The target is the DUF7832 domain-containing protein from Parenemella sanctibonifatiensis.

Target sequence: MTSKFDDMDWHLGGDDFPDDLPEEAAATHIGMYFTWLVERGLVGEDLVREHGAALDQVRSGQLRGSGFIVDQCDGQLLAQYLTEVGAAFTEHVYDSYLEEYGNWGDPNVNIYALPDNDETYSEVQDLLDSRFAEWDPS

Starting binder sequence: SRLTRREVFKIIERQIALPLVKPLRRAGLSVVETGQVMHELDPVINRIVDRILDILRRRFGIKPDQ

A model of the two together, with the target as the first chain:
Amino acid sequence: MTSKFDDMDWHLGGDDFPDDLPEEAAATHIGMYFTWLVERGLVGEDLVREHGAALDQVRSGQLRGSGFIVDQCDGQLLAQYLTEVGAAFTEHVYDSYLEEYGNWGDPNVNIYALPDNDETYSEVQDLLDSRFAEWDPS
Amino acid sequence: SRLTRREVFKIIERQIALPLVKPLRRAGLSVVETGQVMHELDPVINRIVDRILDILRRRFGIKPDQ
């Protein structure tokens, strides 16, 4: 069972991360995924107990999911942050999520340069809602 | 700043596994493939962490938080 699904540092270590982007850009796709988990009630009790106020800020839009990941999660998406269902789904979908993230726009855009905004999130939400419905139809 | 098992794991993972990311990516591994290597290292890292915690507990009486 995977204990860590993603880490900003895995992306920062690659030659495909642009030199002219801030390091926080490595967290955008992680934060989009995390925001989706929050909105679908898939974050676990430990995270709610430790970081409930910040989670409320993510839900309200006062804090970007990337900001939560950087500030509260040390740049990591850990299985321990998620419900049992959330962790199982993430185990199932996350590799394909990494491959598919950004494939809905301009193919010449570096995925780390995608804007951290509601337009990008709309594409992520559509993708993940579709994959979740296929995985857990009940 | 409490010493927790989670913090010890994070320290060890960042010192041993994380420095491999750049060489693995340069060797041609994708982000996905690099993550798979890191996942396969989890049991090894946990054994190192467990050893550290055991030394702390047995020899120095320190019981880190979970």

All structures and binding outcomes here are computational predictions, and none comes from an assay.

What does Val21→Gln/Asp42→Gln do to the starting binder, which has no reliably modelled position on the target? These edits, in binder helices 1 and 2 respectively, are inferior by the score. Placement stays uncertain, so contacts cannot explain the result. The starting design remains the reference, the best design so far, on which each step builds.

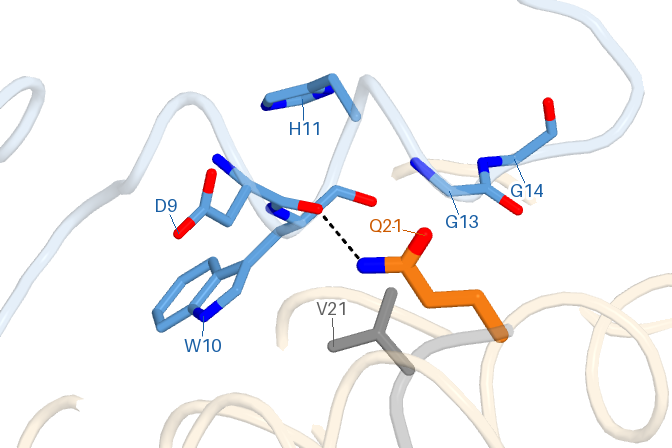
Val21→Gln is shown near target Asp9, Trp10 and Gly13, with the old side chain gray, the new one orange and target residues blue. These views use one predicted model apiece and draw its polar contacts as dashes; the text counts only contacts that most of the models share.

How does Phe9→Lys/Val31→Ile fare, with neither old residue having dependable contacts? Predicted affinity is about the same. Adding a charge to helix 1 and a little bulk to helix 2 leaves the pose unresolved, and neither edit is kept.

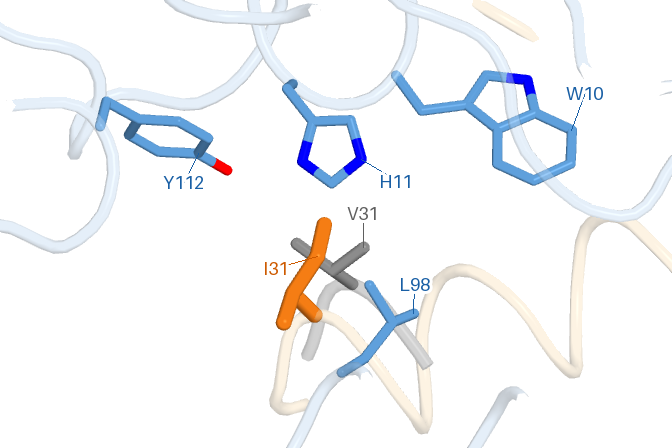
Val31→Ile is shown with target Trp10, His11, Leu98 and Tyr112.

What follows from Arg26→Thr, which replaces a helix 1 arginine with no established partner? The score hardly moves. The binder still lacks a trustworthy pose, so this says little about the position, and Arg26 stays.

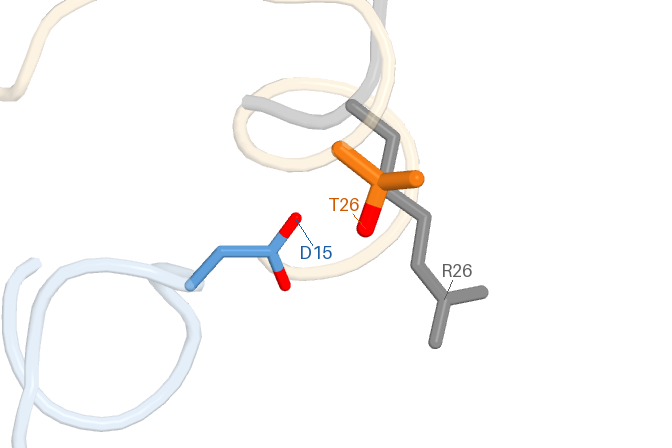
Arg26→Thr is shown with target Asp15.

What about Arg25→Tyr/Val32→Arg, one edit in each helix of the still unplaced binder? The result is a predicted loss. No reliable contacts emerge to explain it, and the reference stands.

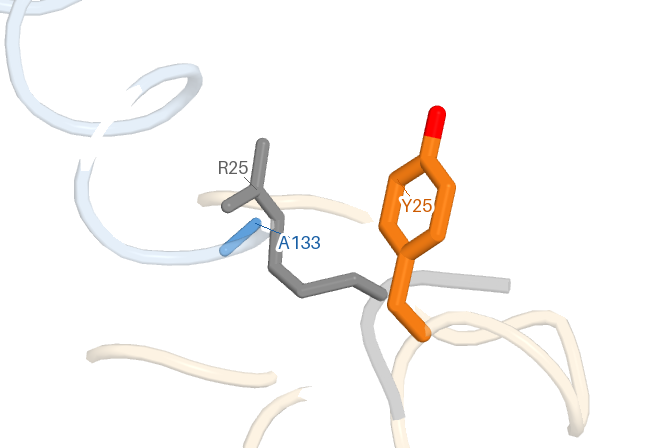
Arg25→Tyr is shown with target Ala133, the old binder overlaid on the new pose.

How does the binder respond to Leu20→Ile in helix 1 and Gly35→Val in helix 2, where neither old residue has a known contact? Predicted affinity increases greatly, and this becomes the reference. A credible pose appears, with Val35 against target Trp10 and Leu98, while Ile20 makes no consistent contact. Valine plausibly supplies nonpolar surface that glycine lacks, although the paired edits cannot be credited separately.

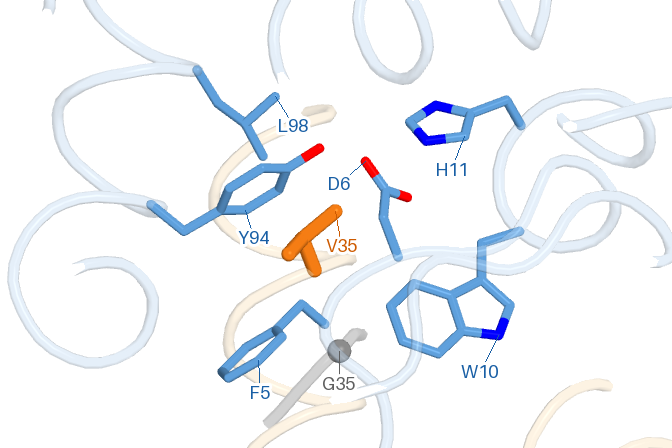
Gly35→Val is shown with target Trp10, Tyr94, Leu98 and nearby residues.

What happens with Met38→Gln, where the helix 2 methionine rests on target Trp10? The edit is predicted to destabilize the complex greatly and is dropped. Gln38 still touches Trp10 and adds target Lys4, but binder Lys10 loses its salt bridges to Asp7 and Asp9, and binder Glu13 its hydrogen bond to Trp10. A polar amide probably suits the aromatic ring less well than methionine does.

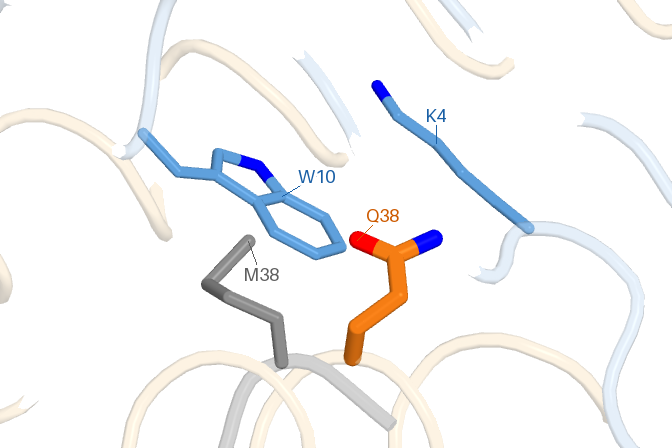
Met38→Gln is shown with target Lys4 and Trp10.

How does Arg25→Lys/Val35→Lys compare, given that Arg25 meets target Gly14 and Asp16, and Val35 meets Trp10 and Leu98? It is far inferior by the score and is discarded. Lys25 keeps both partners. Lys35 reaches target Phe5 and forms a salt bridge with Asp95, but leaves Leu98, while binder Gln36 loses Asp95 and binder His39 loses its hydrogen bond to Phe5. The long lysine at 35 may displace its neighbors, though its effect is not isolated.

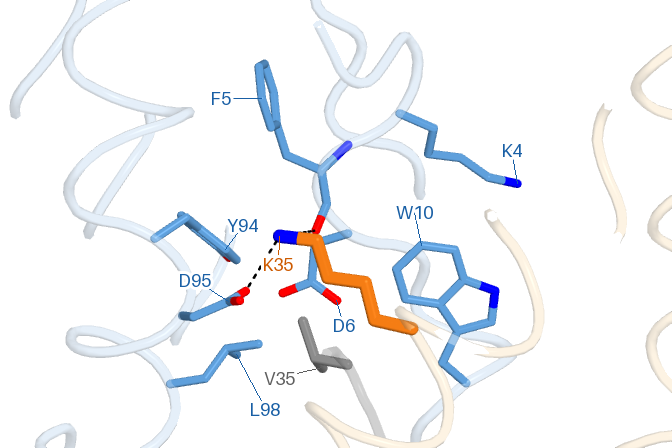
Val35→Lys is shown with target Phe5, Trp10, Asp95, Leu98 and nearby residues.

What comes of Gln36→His/Asp42→Pro in helix 2, where Gln36 hydrogen-bonds to target Asp95, and Asp42 to Ser3 and the Lys4 backbone? Predicted affinity decreases, so the reference holds. His36 preserves the Asp95 bond, whereas Pro42 lies against Lys4 and Trp10 without aspartate's hydrogen bonds. Those missing bonds, or proline's strain on a helix, could account for the pair's result.

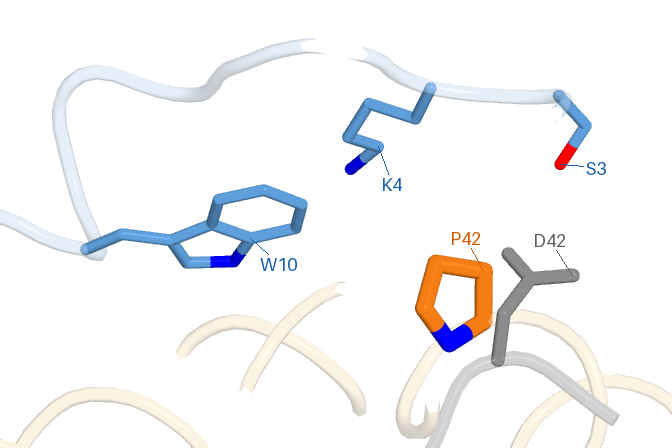
Asp42→Pro is shown with target Ser3, Lys4 and Trp10, the old binder overlaid on the new pose.

What is the effect of Lys10→His, when this helix 1 lysine forms salt bridges with target Asp7, Asp9 and Asp74 and touches Gln76? It brings a predicted loss, and lysine stays. His10 hydrogen-bonds to Asp74 and Gln76 but makes no salt bridge. A shorter, mostly neutral side chain seems a poorer match for this acidic patch.

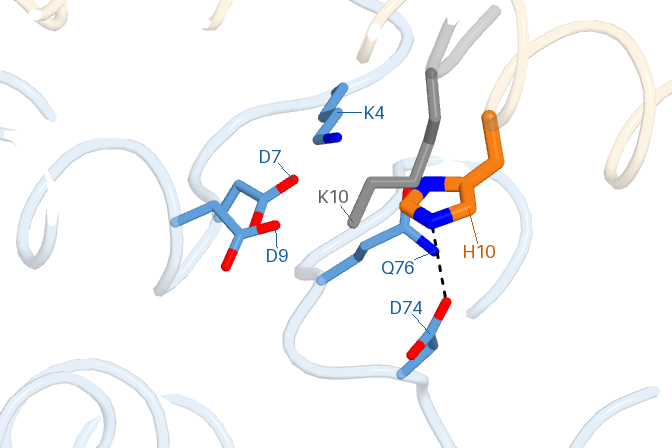
Lys10→His is shown with target Lys4, Asp7, Asp9, Asp74 and Gln76.

Where does Glu13→Gln/Val31→Ala lead, if Glu13 pairs with target Lys4, hydrogen-bonds to Trp10 and sits near the like-charged Asp7, while Val31 only grazes the target? The pair is predicted to destabilize the complex and is set aside. Gln13 hydrogen-bonds to Lys4 but loses Trp10, and Ala31 remains marginal. Binder Lys10 also loses its bridges to Asp7 and Asp9. Relieving the repulsion from Asp7 apparently does not offset the other changes.

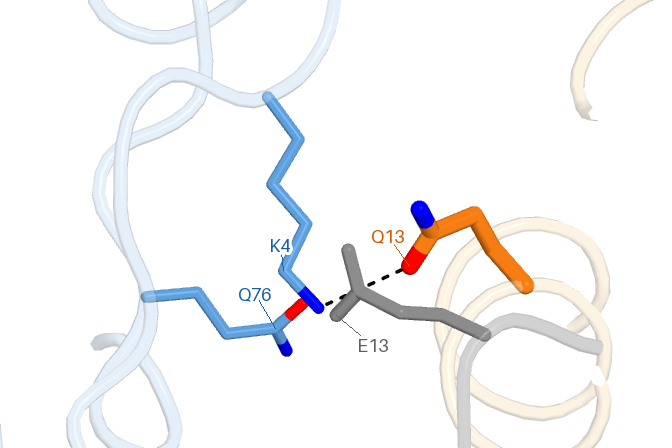
Glu13→Gln is shown with target Lys4 and Gln76, the old binder overlaid on the new pose.

What does Met38→Arg do at the binder's methionine contact with target Trp10? Predicted affinity decreases sharply, and the edit is rejected. The binder can no longer be placed reliably. Together with the glutamine result, this suggests that position 38 needs a nonpolar side chain.

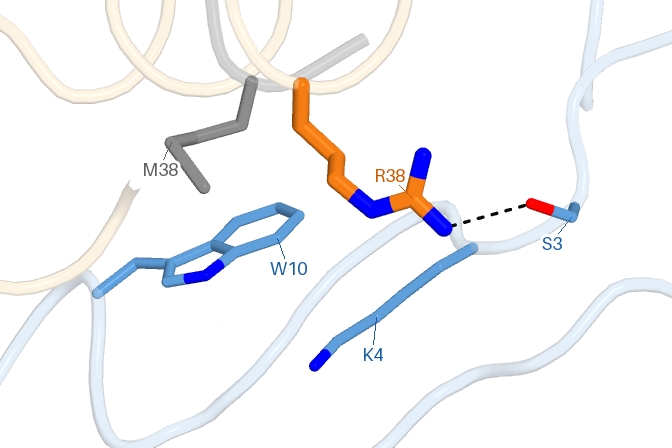
Met38→Arg is shown with target Ser3, Lys4 and Trp10.

How does Val35→Thr fare in the binder position that leans on target Trp10 and Leu98? It is superior by the score and becomes the reference. Thr35 keeps both contacts, while binder Arg14 gains a salt bridge to Asp7 and binder Lys10 loses those to Asp7 and Asp9. Threonine's valine-like shape probably preserves the fit, but the contacts do not clearly explain the improvement.

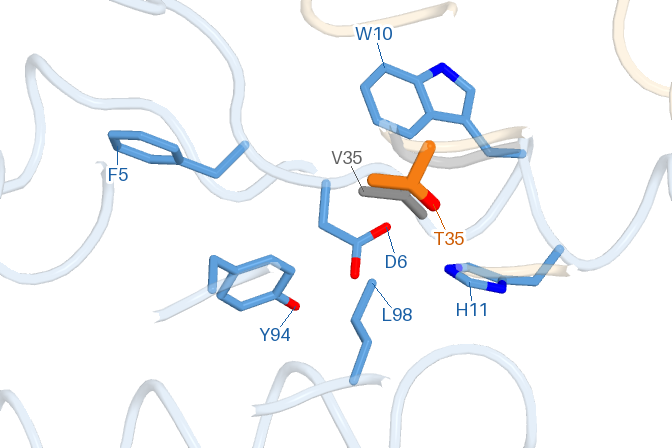
Val35→Thr is shown with target Trp10, Tyr94, Leu98 and nearby residues.

What follows from Phe9→His, where the helix 1 phenylalanine lies against target Lys4? There is a large predicted loss, so Phe9 stays. His9 only brushes Ser3 and Lys4, and binder Arg14 loses its links to Asp7 and Asp74. The larger, nonpolar ring may help seat helix 1 in this pose. The earlier step with lysine here had no reliable pose to disturb.

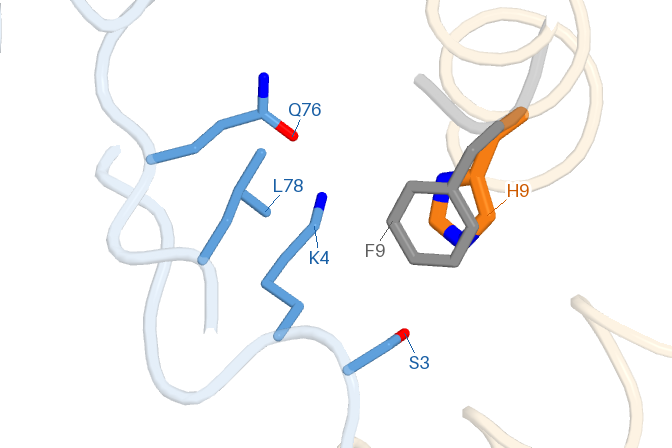
Phe9→His is shown with target Ser3, Lys4, Gln76 and Leu78.

What happens with Glu13→Arg/His39→Arg, when Glu13 engages target Lys4 and Trp10 beside Asp7, and His39 in helix 2 touches Thr2, Phe5 and Trp10? The edits are predicted to stabilize the complex, and both enter the reference. Arg13 forms a salt bridge with Asp7 and a hydrogen bond with Gln76, despite lying near the positive Lys4. Arg39 keeps histidine's hydrogen bond to the Phe5 backbone and adds a salt bridge to Asp95. The pose shifts, bringing binder Arg14 to target Glu23 and taking binder Phe9 off Lys4. Better charge matching is a likely reason, though neither arginine is tested alone.

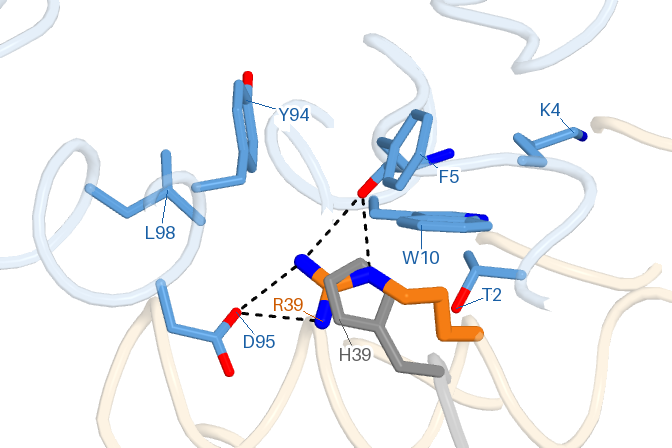
His39→Arg is shown with target Phe5, Trp10, Asp95 and nearby residues.

How does Arg13→Glu/Thr35→Arg compare, given that Arg13 holds target Asp7 and Gln76, and Thr35 sits on Trp10 and Leu98? It proves far inferior by the score, and the reference is retained. Glu13 returns to Lys4 and Trp10, again close to Asp7. Arg35 keeps threonine's partners and adds Phe5, Tyr94 and a salt bridge to Asp95, but the pose shifts and binder Arg14 loses Asp9 and Glu23. As with lysine, a long positive side chain may crowd position 35, although the charge reversal at 13 could also contribute.

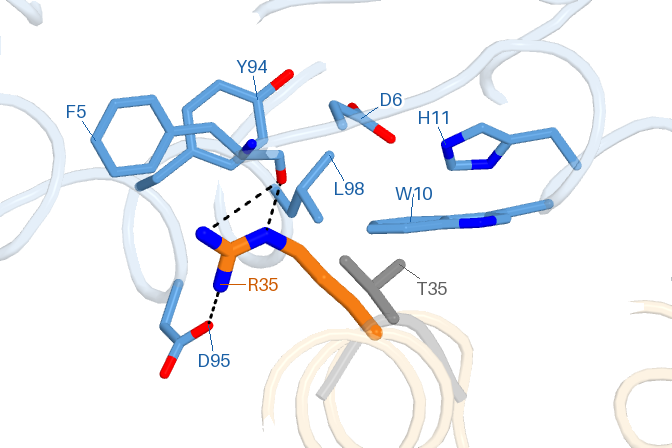
Thr35→Arg is shown with target Phe5, Trp10, Tyr94, Asp95, Leu98 and nearby residues.

What does Val32→Thr change, where the helix 2 valine touches target Asp95, Leu98 and Glu99? Predicted affinity is essentially unchanged, and valine stays. Thr32 keeps Asp95 and Glu99 but loses Leu98, which suggests that this particular contact matters little.

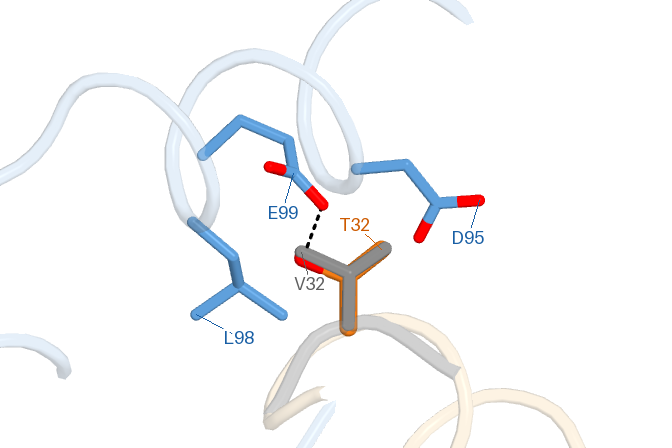
Val32→Thr is shown with target Asp95, Leu98 and Glu99.

The best design overall carries Glu13→Arg/Leu20→Ile/Gly35→Thr/His39→Arg. It is far superior to the start by the score, and its interface is predicted with confidence.

Final binder sequence: SRLTRREVFKIIRRQIALPIVKPLRRAGLSVVETTQVMRELDPVINRIVDRILDILRRRFGIKPDQ

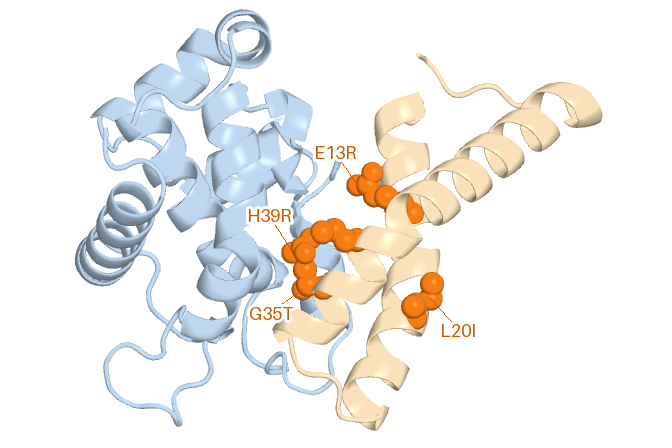
The whole final complex is shown with the target pale blue, the binder pale orange and the side chains that differ from the start as orange spheres.

The predictions favor a binder that covers target Trp10 and offers positive charges to the surrounding acidic residues. Binder Val21, Thr35, Met38, Arg39 and Asp42 all touch that tryptophan. Position 35 does best with a compact, branched side chain that also reaches Leu98, threonine ahead of valine, and position 38 favors nonpolar methionine. Arg39 and Gln36 engage target Asp95, while position 32 accepts valine or threonine.

Along helix 1, the favored design pairs Arg6 with target Asp74, Arg13 with Asp7, Arg14 with Asp9 and Glu23, Lys22 and Arg26 with Asp15, and Arg25 with Asp16, though these salt bridges are not tested individually in that pose. The predictions argue against glutamine or arginine at binder position 38 and histidine at 9 or 10. Less firmly, because the edits come in pairs, they disfavor lysine or arginine at 35 and proline at 42, even where these make new contacts.